User: How does this starting nanobody sit on its target, a bacterial DUF2750 domain-containing protein?

Target: MQVSPVYKPISKDLFLKVGLFKSMMYCGVLWGLYKDGWAMSRHQDDPIFPFWLSAAHAERYVKAYWPNYTVRKIDPKDFNNALLPTLQRLNVIPALYTAKGLKVKLTALQMSQFFFSSQTLHFI

Starting nanobody: QVQLVESGGGLVQPGGSLRLSCAASGITGKRYEMGWYRQAPGKQRELVARSTADGTLDYADSVKGRFTISRDNDKSTVYLQMNSLKPEDTAVYYCNIFYVDRKAERLKPSWGQGTQVTVSS

A model of the two together, with the target as the first chain:
């Protein structure tokens, strides 16, 4: 009997990261990098879509690694309702970055469920 | 580079029909999404219909039952059949493709120049 599709067990480490970032992702403004399209990168061979919770952190990152890109706002509702479903269908993995680099990498479905759903998470 | 060419817009009386088409060139894979957005004067651009990469069809509530999107993957072309047109459907209709550009390492939207649809008596 199986857990419904919206329930996923997660590690304690990920559970804590979700708790730390959830209100910022839900209530704040998200940021991506743009130059005739949104920047992508790779992590362990996965195509990833990097995004930030702070424009300042994104700007430090672009200065160091992605010259000529601009930091561009992403409304969290647009992110969850439009972008994440599109990333899932295109097999692109959203990745939350900080000033130090990649912090959280989840499938687009997991990102939506863990950060933008009212459902209670639990860990194994 | 992906380029989009729209056609099929025009002037039509209320209750009439139009069929829009949008042909994409330069696509280098099969995982992309194409669709139609529209923008009326003084309003924000809004989704009308989308053919997703997994075959799902999304419609705005205002057009469900009246509009039908279809896709010919062999021609990289998307169509919008618009029936029972109303004056509030008057807008510029834009074709959109959303895809992964593997050469540039970017997730890109690309837009057509738009085609005018006017519904008036």
């Amino acid at each position: 009997m199986q857990v419904s599709p919206v329930y996923k067990p997660i590690s304690k480490d990920l559970f804590l990261k979700v708790g730390l970032f959830k209100s910022m992702m839900y209530c704040g403004v998200l940021w991506g990098l743009y130059k005739d399209g949104w920047a992508m990168s790779r992590h362990q061979d996965d195509p990833i879509f990097p995004f930030w919770l702070s424009a300042a952190h994104a700007e430090r990152y672009v200065k160091a690694y992605w010259p000529n890109y601009t930091v561009r706002k992403i409304d969290p509702k647009d992110f969850n309702n439009a972008l994440l479903p599109t990333l899932q269908r295109l097999n692109v993995i959203p990745a939350l970055y900080t000033a130090k680099g990649l912090k959280v990498k989840l499938t687009a479905l997991q990102m939506s469920q863990f950060f933008f759903s009212s459902q209670t998470l639990h860990f194994i | 580079q992906v380029q989009l060419v729209e056609s099929g817009g025009g002037l039509v009386q209320p209750g009439g029909s139009l069929r829009l088409s949008c042909a994409a060139s330069g696509i280098t894979g099969k995982r992309y999404e194409m669709g139609w957005y529209r923008q009326a004067p003084g309003k924000q651009r809004e989704l009308v219909a989308r053919s997703t990469a997994d075959g799902t069809l999304d419609y705005a509530d205002s057009v469900k039952g009246r509009f039908t999107i279809s896709r010919d993957n062999d021609k990289s072309t998307v169509y919008l059949q618009m029936n029972s047109l109303k004056p509030e459907d008057t807008a510029v209709y834009y074709c959109n493709i959303f895809y992964v550009d593997r050469k540039a390492e970017r997730l890109k939207p690309s837009w057509g120049q738009g085609t005018q649809v006017t519904v008036s008596s």

Reply: All structures and outcomes here are model predictions, untested by experiment. Numbering runs sequentially along each chain.

The binder's CDR3 lies along a target loop, with E105 and L107 making backbone hydrogen bonds to target M40 and W38. Binder R106 reaches target K35 and Y69, and binder K108 pairs with target D36. At a neighbouring target helix, binder F98 and V100 touch T86 and L90, while CDR1 and CDR2 surround R89. This design is the first incumbent, the best so far, on which each candidate is built.

User: Does T52D in CDR2 weaken or strengthen binding?

Reply: It weakens predicted binding. Binder T52 rests against target R89, and with aspartate the model cannot place the nanobody reliably. An acid beside arginine looks attractive, but binder E33 and D54 are already there, so another may crowd negative charge together.

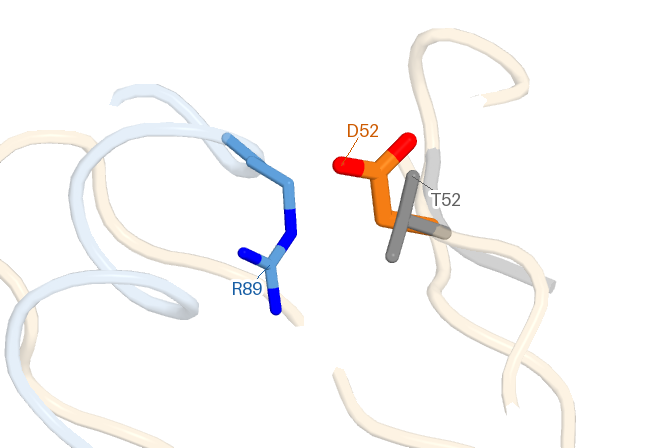
T52D overlaid on the incumbent's pose near target R89, with the old side chain gray, the new one orange and target residues blue. Here and below, any dashes link polar atoms that lie close in one sampled model; the text counts only contacts that most of the models share.

User: How would you characterise the impact of Y32H with Y99H on the bound state?

Reply: The modelled bound state is destabilised. Binder Y32 in CDR1 only grazes target L90, and Y99 in CDR3 has no lasting target contact, yet the pose becomes uncertain. The contacts don't explain this; either tyrosine might support the binder's own loops.

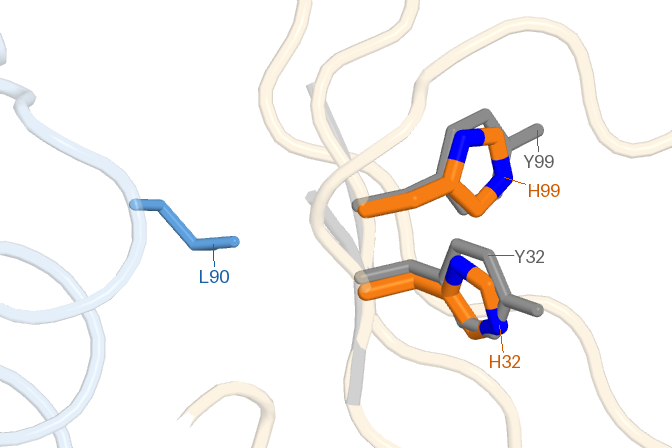
Y32H and Y99H, shown with target L90.

User: Is binding better after R106T in CDR3, or not?

Reply: No, it's predicted to be worse. Binder R106 hydrogen-bonds to target Y69 and the K35 backbone, and lies against K35 and G37. Threonine yields no dependable pose, probably because it is too short to span those partners.

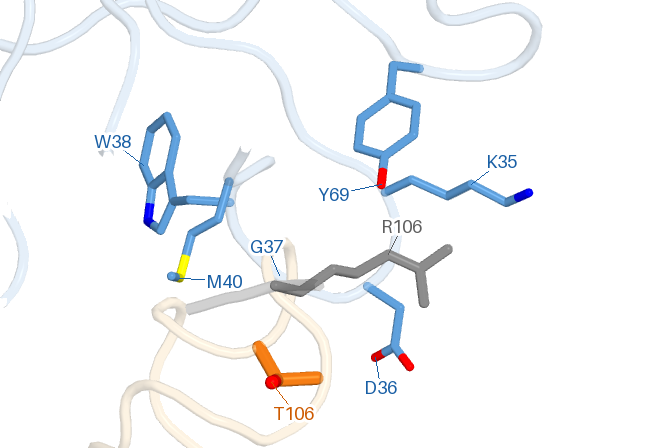
R106T overlaid on the incumbent's pose near target K35, G37 and Y69.

User: Tell me if R31L with V100L compromises binding.

Reply: Yes, predicted binding is compromised, and no clear pose emerges. Binder R31 in CDR1 donates a hydrogen bond to the target R89 backbone, which a leucine side chain cannot do. Binder V100 in CDR3 sits against target M40 and L90, where a larger residue might not fit. Either mutation could be responsible.

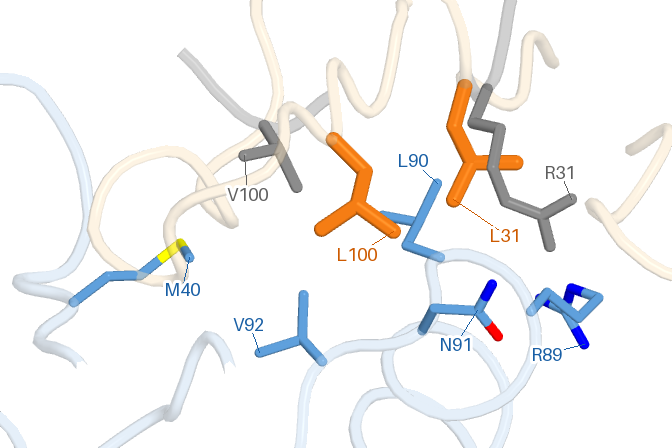
R31L and V100L overlaid on the incumbent's pose near target M40, R89 and L90.

User: Is binding impaired by R31I with F98A?

Reply: Yes, the model predicts impairment and leaves the placement unresolved. Isoleucine cannot supply binder R31's hydrogen bond to target R89, and alanine removes the CDR3 ring that meets target T86. Their effects can't be separated.

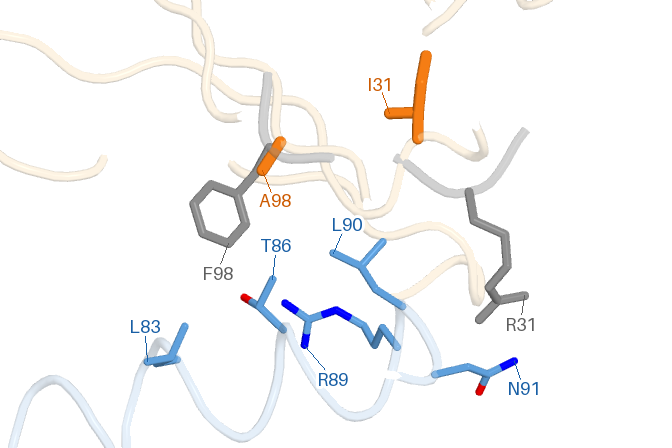
R31I and F98A overlaid on the incumbent's pose near target T86 and R89.

User: Should I expect Y99V with K108Y, both in CDR3, to boost binding?

Reply: No, expect a decline, with no trustworthy pose. Binder K108 forms a salt bridge with target D36 that neutral tyrosine cannot keep. That is a plausible cause, though replacing binder Y99 could also matter indirectly.

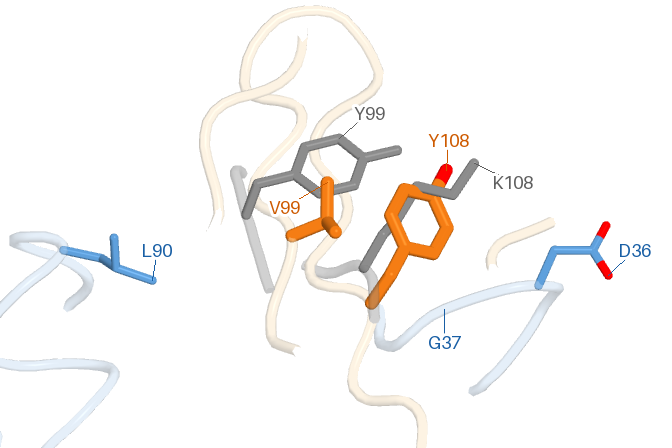
K108Y and Y99V, shown with target D36, G37 and L90.

User: Does R106L weaken or strengthen binding?

Reply: It weakens binding in the model, again leaving the pose uncertain. Leucine offers a hydrophobic surface but no side-chain hydrogen bonds to target K35 or Y69. Together with threonine, this suggests the position needs arginine's reach and polar tip, despite the positive K35 nearby.

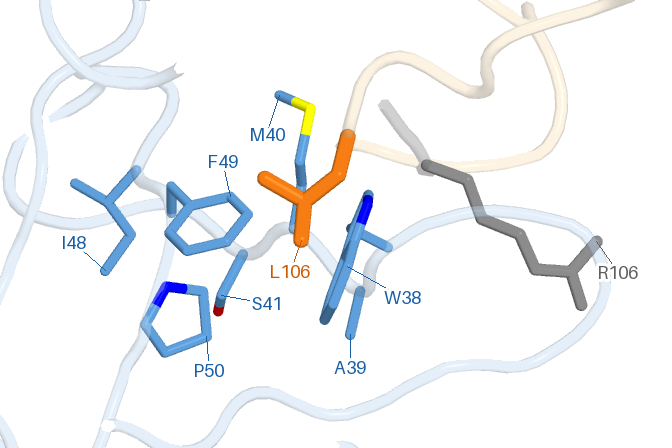
R106L overlaid on the incumbent's pose, with target W38, M40 and F49.

User: What do A104L and E105G together do to the bound state?

Reply: They stabilise it in the prediction, and this candidate becomes the incumbent. The CDR3 contacts don't show why: binder L104 skims target Y69 as alanine does, and G105 keeps the backbone hydrogen bond to target M40. Glycine may let the loop settle more comfortably, but neither mutation can be credited alone.

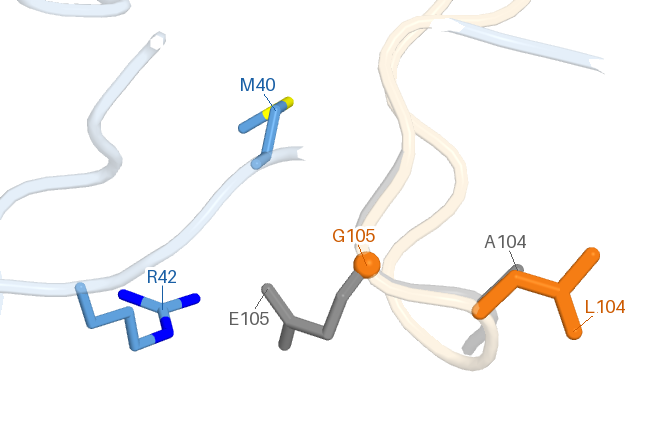
E105G and A104L, shown with target M40 and R42.

User: Is binding better after F98E, or not?

Reply: No, it's computed to be worse. Binder F98 leans on target T86, whereas glutamate only brushes T86 and L90. Binder L107 gains contact with target W38 but loses F49, and binder R106 loses target G37. A negative charge with looser packing seems a poor match for this largely nonpolar patch.

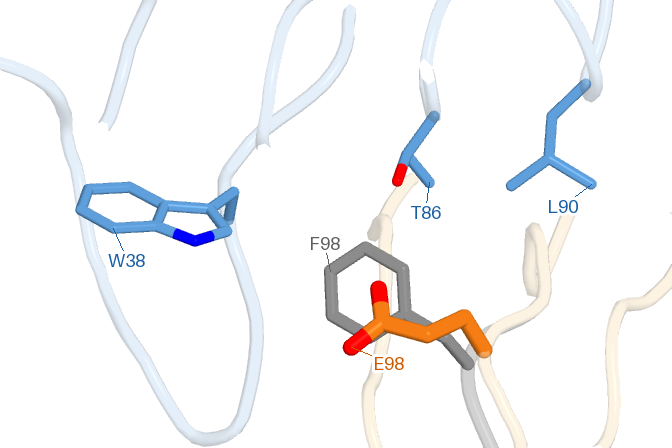
F98E, shown with target W38, T86 and L90.

User: Tell me if R31I with F98I compromises binding.

Reply: Yes, predicted binding is severely compromised, with no credible pose. Binder position 31 again loses its hydrogen-bond donor, and branched isoleucine may not reach target T86 as F98 does. Staying hydrophobic at 98 is not enough to rescue this pair.

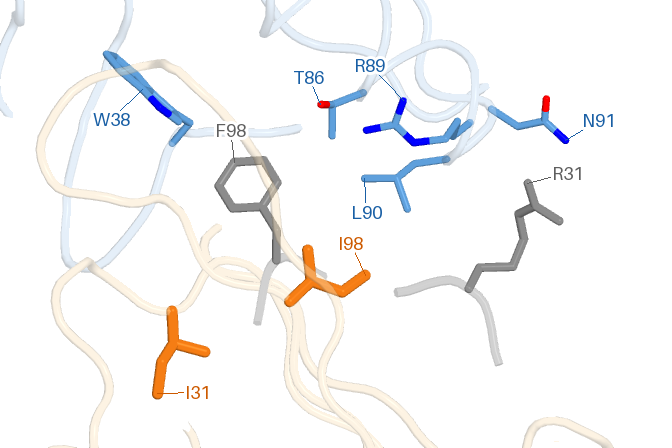
F98I and R31I, shown with target T86, R89 and L90.

User: Is binding impaired by A53G with F98K?

Reply: Not at all; predicted binding is enhanced, and both mutations enter the incumbent. Binder K98 keeps the contact with target T86, perhaps through its long hydrocarbon stem. In CDR2, G53 gives up alanine's contact with target R89, and binder E33 and D54 also stop pressing against it.

Binder R31 shifts its hydrogen bonding from the target R89 backbone to those of L90 and N91, and rests against L90. That rearrangement may underlie the gain, though either mutation could drive it.

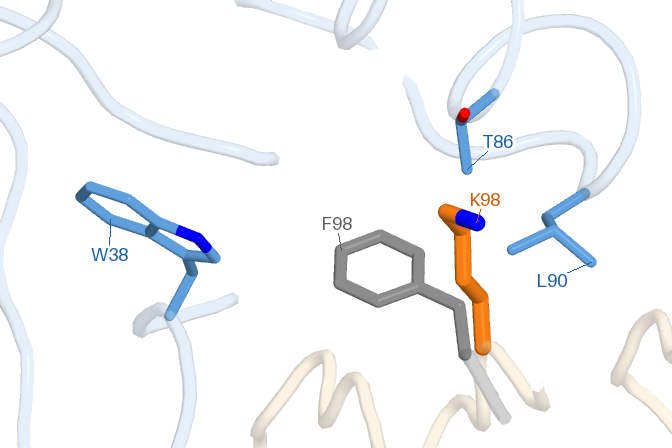
F98K, shown with target W38, T86 and L90.

User: Should I expect R31Y to boost binding?

Reply: No, expect a steep decline. In this incumbent, binder R31 hydrogen-bonds to the backbones of target D45, L90 and N91 and forms a salt bridge with D46. With tyrosine, the model finds no reliable arrangement. This mutation isolates position 31, and suggests that a neutral ring cannot replace arginine's charged, multi-donor tip.

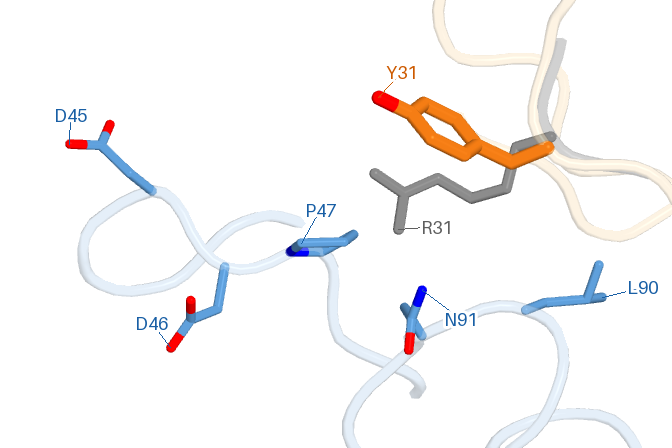
R31Y, shown with target D45, D46, L90 and N91.

User: Does P109F in CDR3 weaken or strengthen binding?

Reply: It greatly strengthens predicted binding, making a new incumbent. Binder P109 has no persistent target contact, while phenylalanine lightly touches target W38 and L83. Binder R106 now meets target G37 and binder L107 meets target F49, although binder R31, E33 and V100 lose packing against target L90.

Such light contact hardly explains so large a gain. Removing proline's backbone constraint may also help CDR3 seat itself.

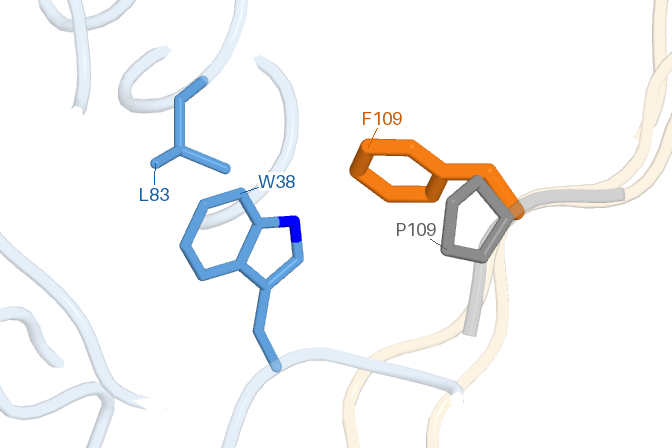
P109F, shown with target W38 and L83.

User: How would you characterise the impact of G105K with L107P?

Reply: The modelled bound state is strongly destabilised, and its geometry becomes unclear. Binder G105 and L107 make the backbone hydrogen bonds to target M40 and W38, and L107 nestles against M40 and F49. Proline lacks a backbone NH and leucine's reach, while lysine may bring positive charge near target R42. Either could disrupt the pairing.

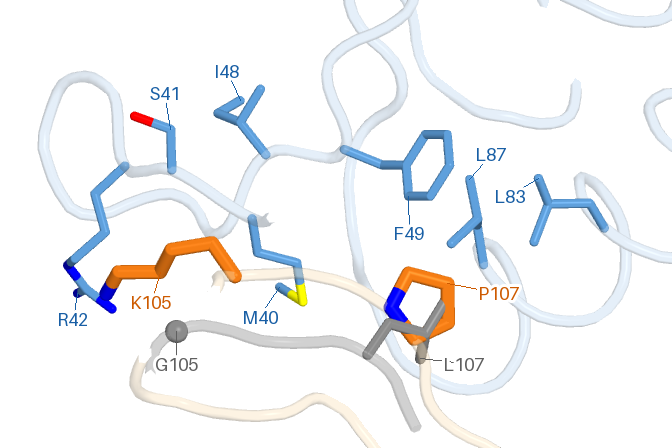
L107P and G105K overlaid on the incumbent's pose near target M40, R42 and F49.

User: Is binding better after R102S in CDR3, or not?

Reply: Not better; predicted binding is about the same, so the incumbent keeps R102. That arginine sits near the like-charged target R42, whereas serine makes no regular contact. Any repulsion relieved appears to matter little.

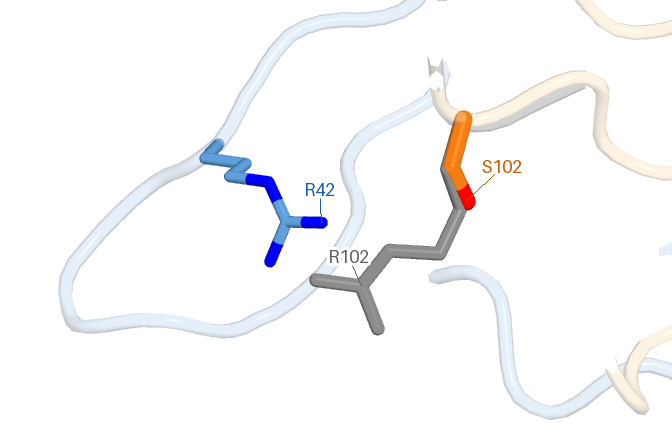
R102S, shown with target R42.

User: Which design is best overall?

Reply: The incumbent carrying A53G, F98K, A104L, E105G and P109F. Its predicted binding is far better than the starting design's, and its interface is modelled with confidence.

Final nanobody: QVQLVESGGGLVQPGGSLRLSCAASGITGKRYEMGWYRQAPGKQRELVARSTGDGTLDYADSVKGRFTISRDNDKSTVYLQMNSLKPEDTAVYYCNIKYVDRKLGRLKFSWGQGTQVTVSS

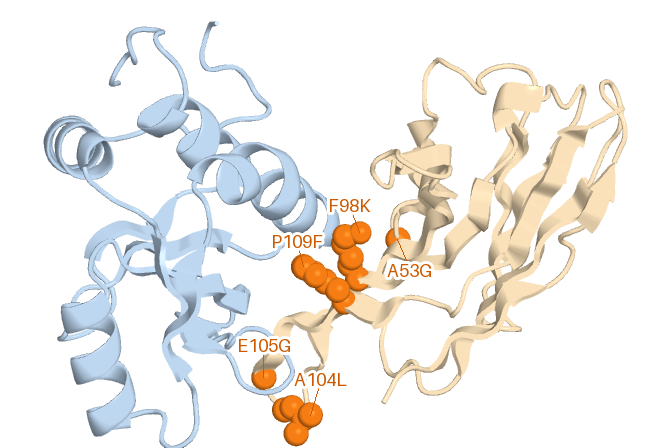
The whole final complex, with the target pale blue, the binder pale orange and side chains that differ from the start as orange spheres.

User: What does this target want from a binder?

Reply: The predictions favor a CDR3 that pairs its backbone with target W38 and M40 through binder positions 107 and 105. The best design has glycine at 105, with hydrophobic L107 against target M40 and F49 and V100 against M40. Binder K108 supplies a positive partner for target D36, and phenylalanine is strongly preferred to proline at 109, near target W38 and L83.

The clearest side-chain needs are the binder's arginines at 31 and 106, both long hydrogen-bond donors. R31 reaches the target L90 and N91 backbones, and R106 reaches target Y69 and the K35 backbone. At the target helix, binder E33 pairs with R89 and neutral T52 rests against it. Binder position 98 appears to suit a long side chain touching target T86, with lysine favored in combination with G53. Position 102 tolerates arginine or serine.

The predictions argue against acids at binder positions 52 and 98, and against trading either key arginine for the neutral residues tried. Proline at 107 and replacing Y32, Y99 or K108 also look risky, though that evidence comes only from paired mutations.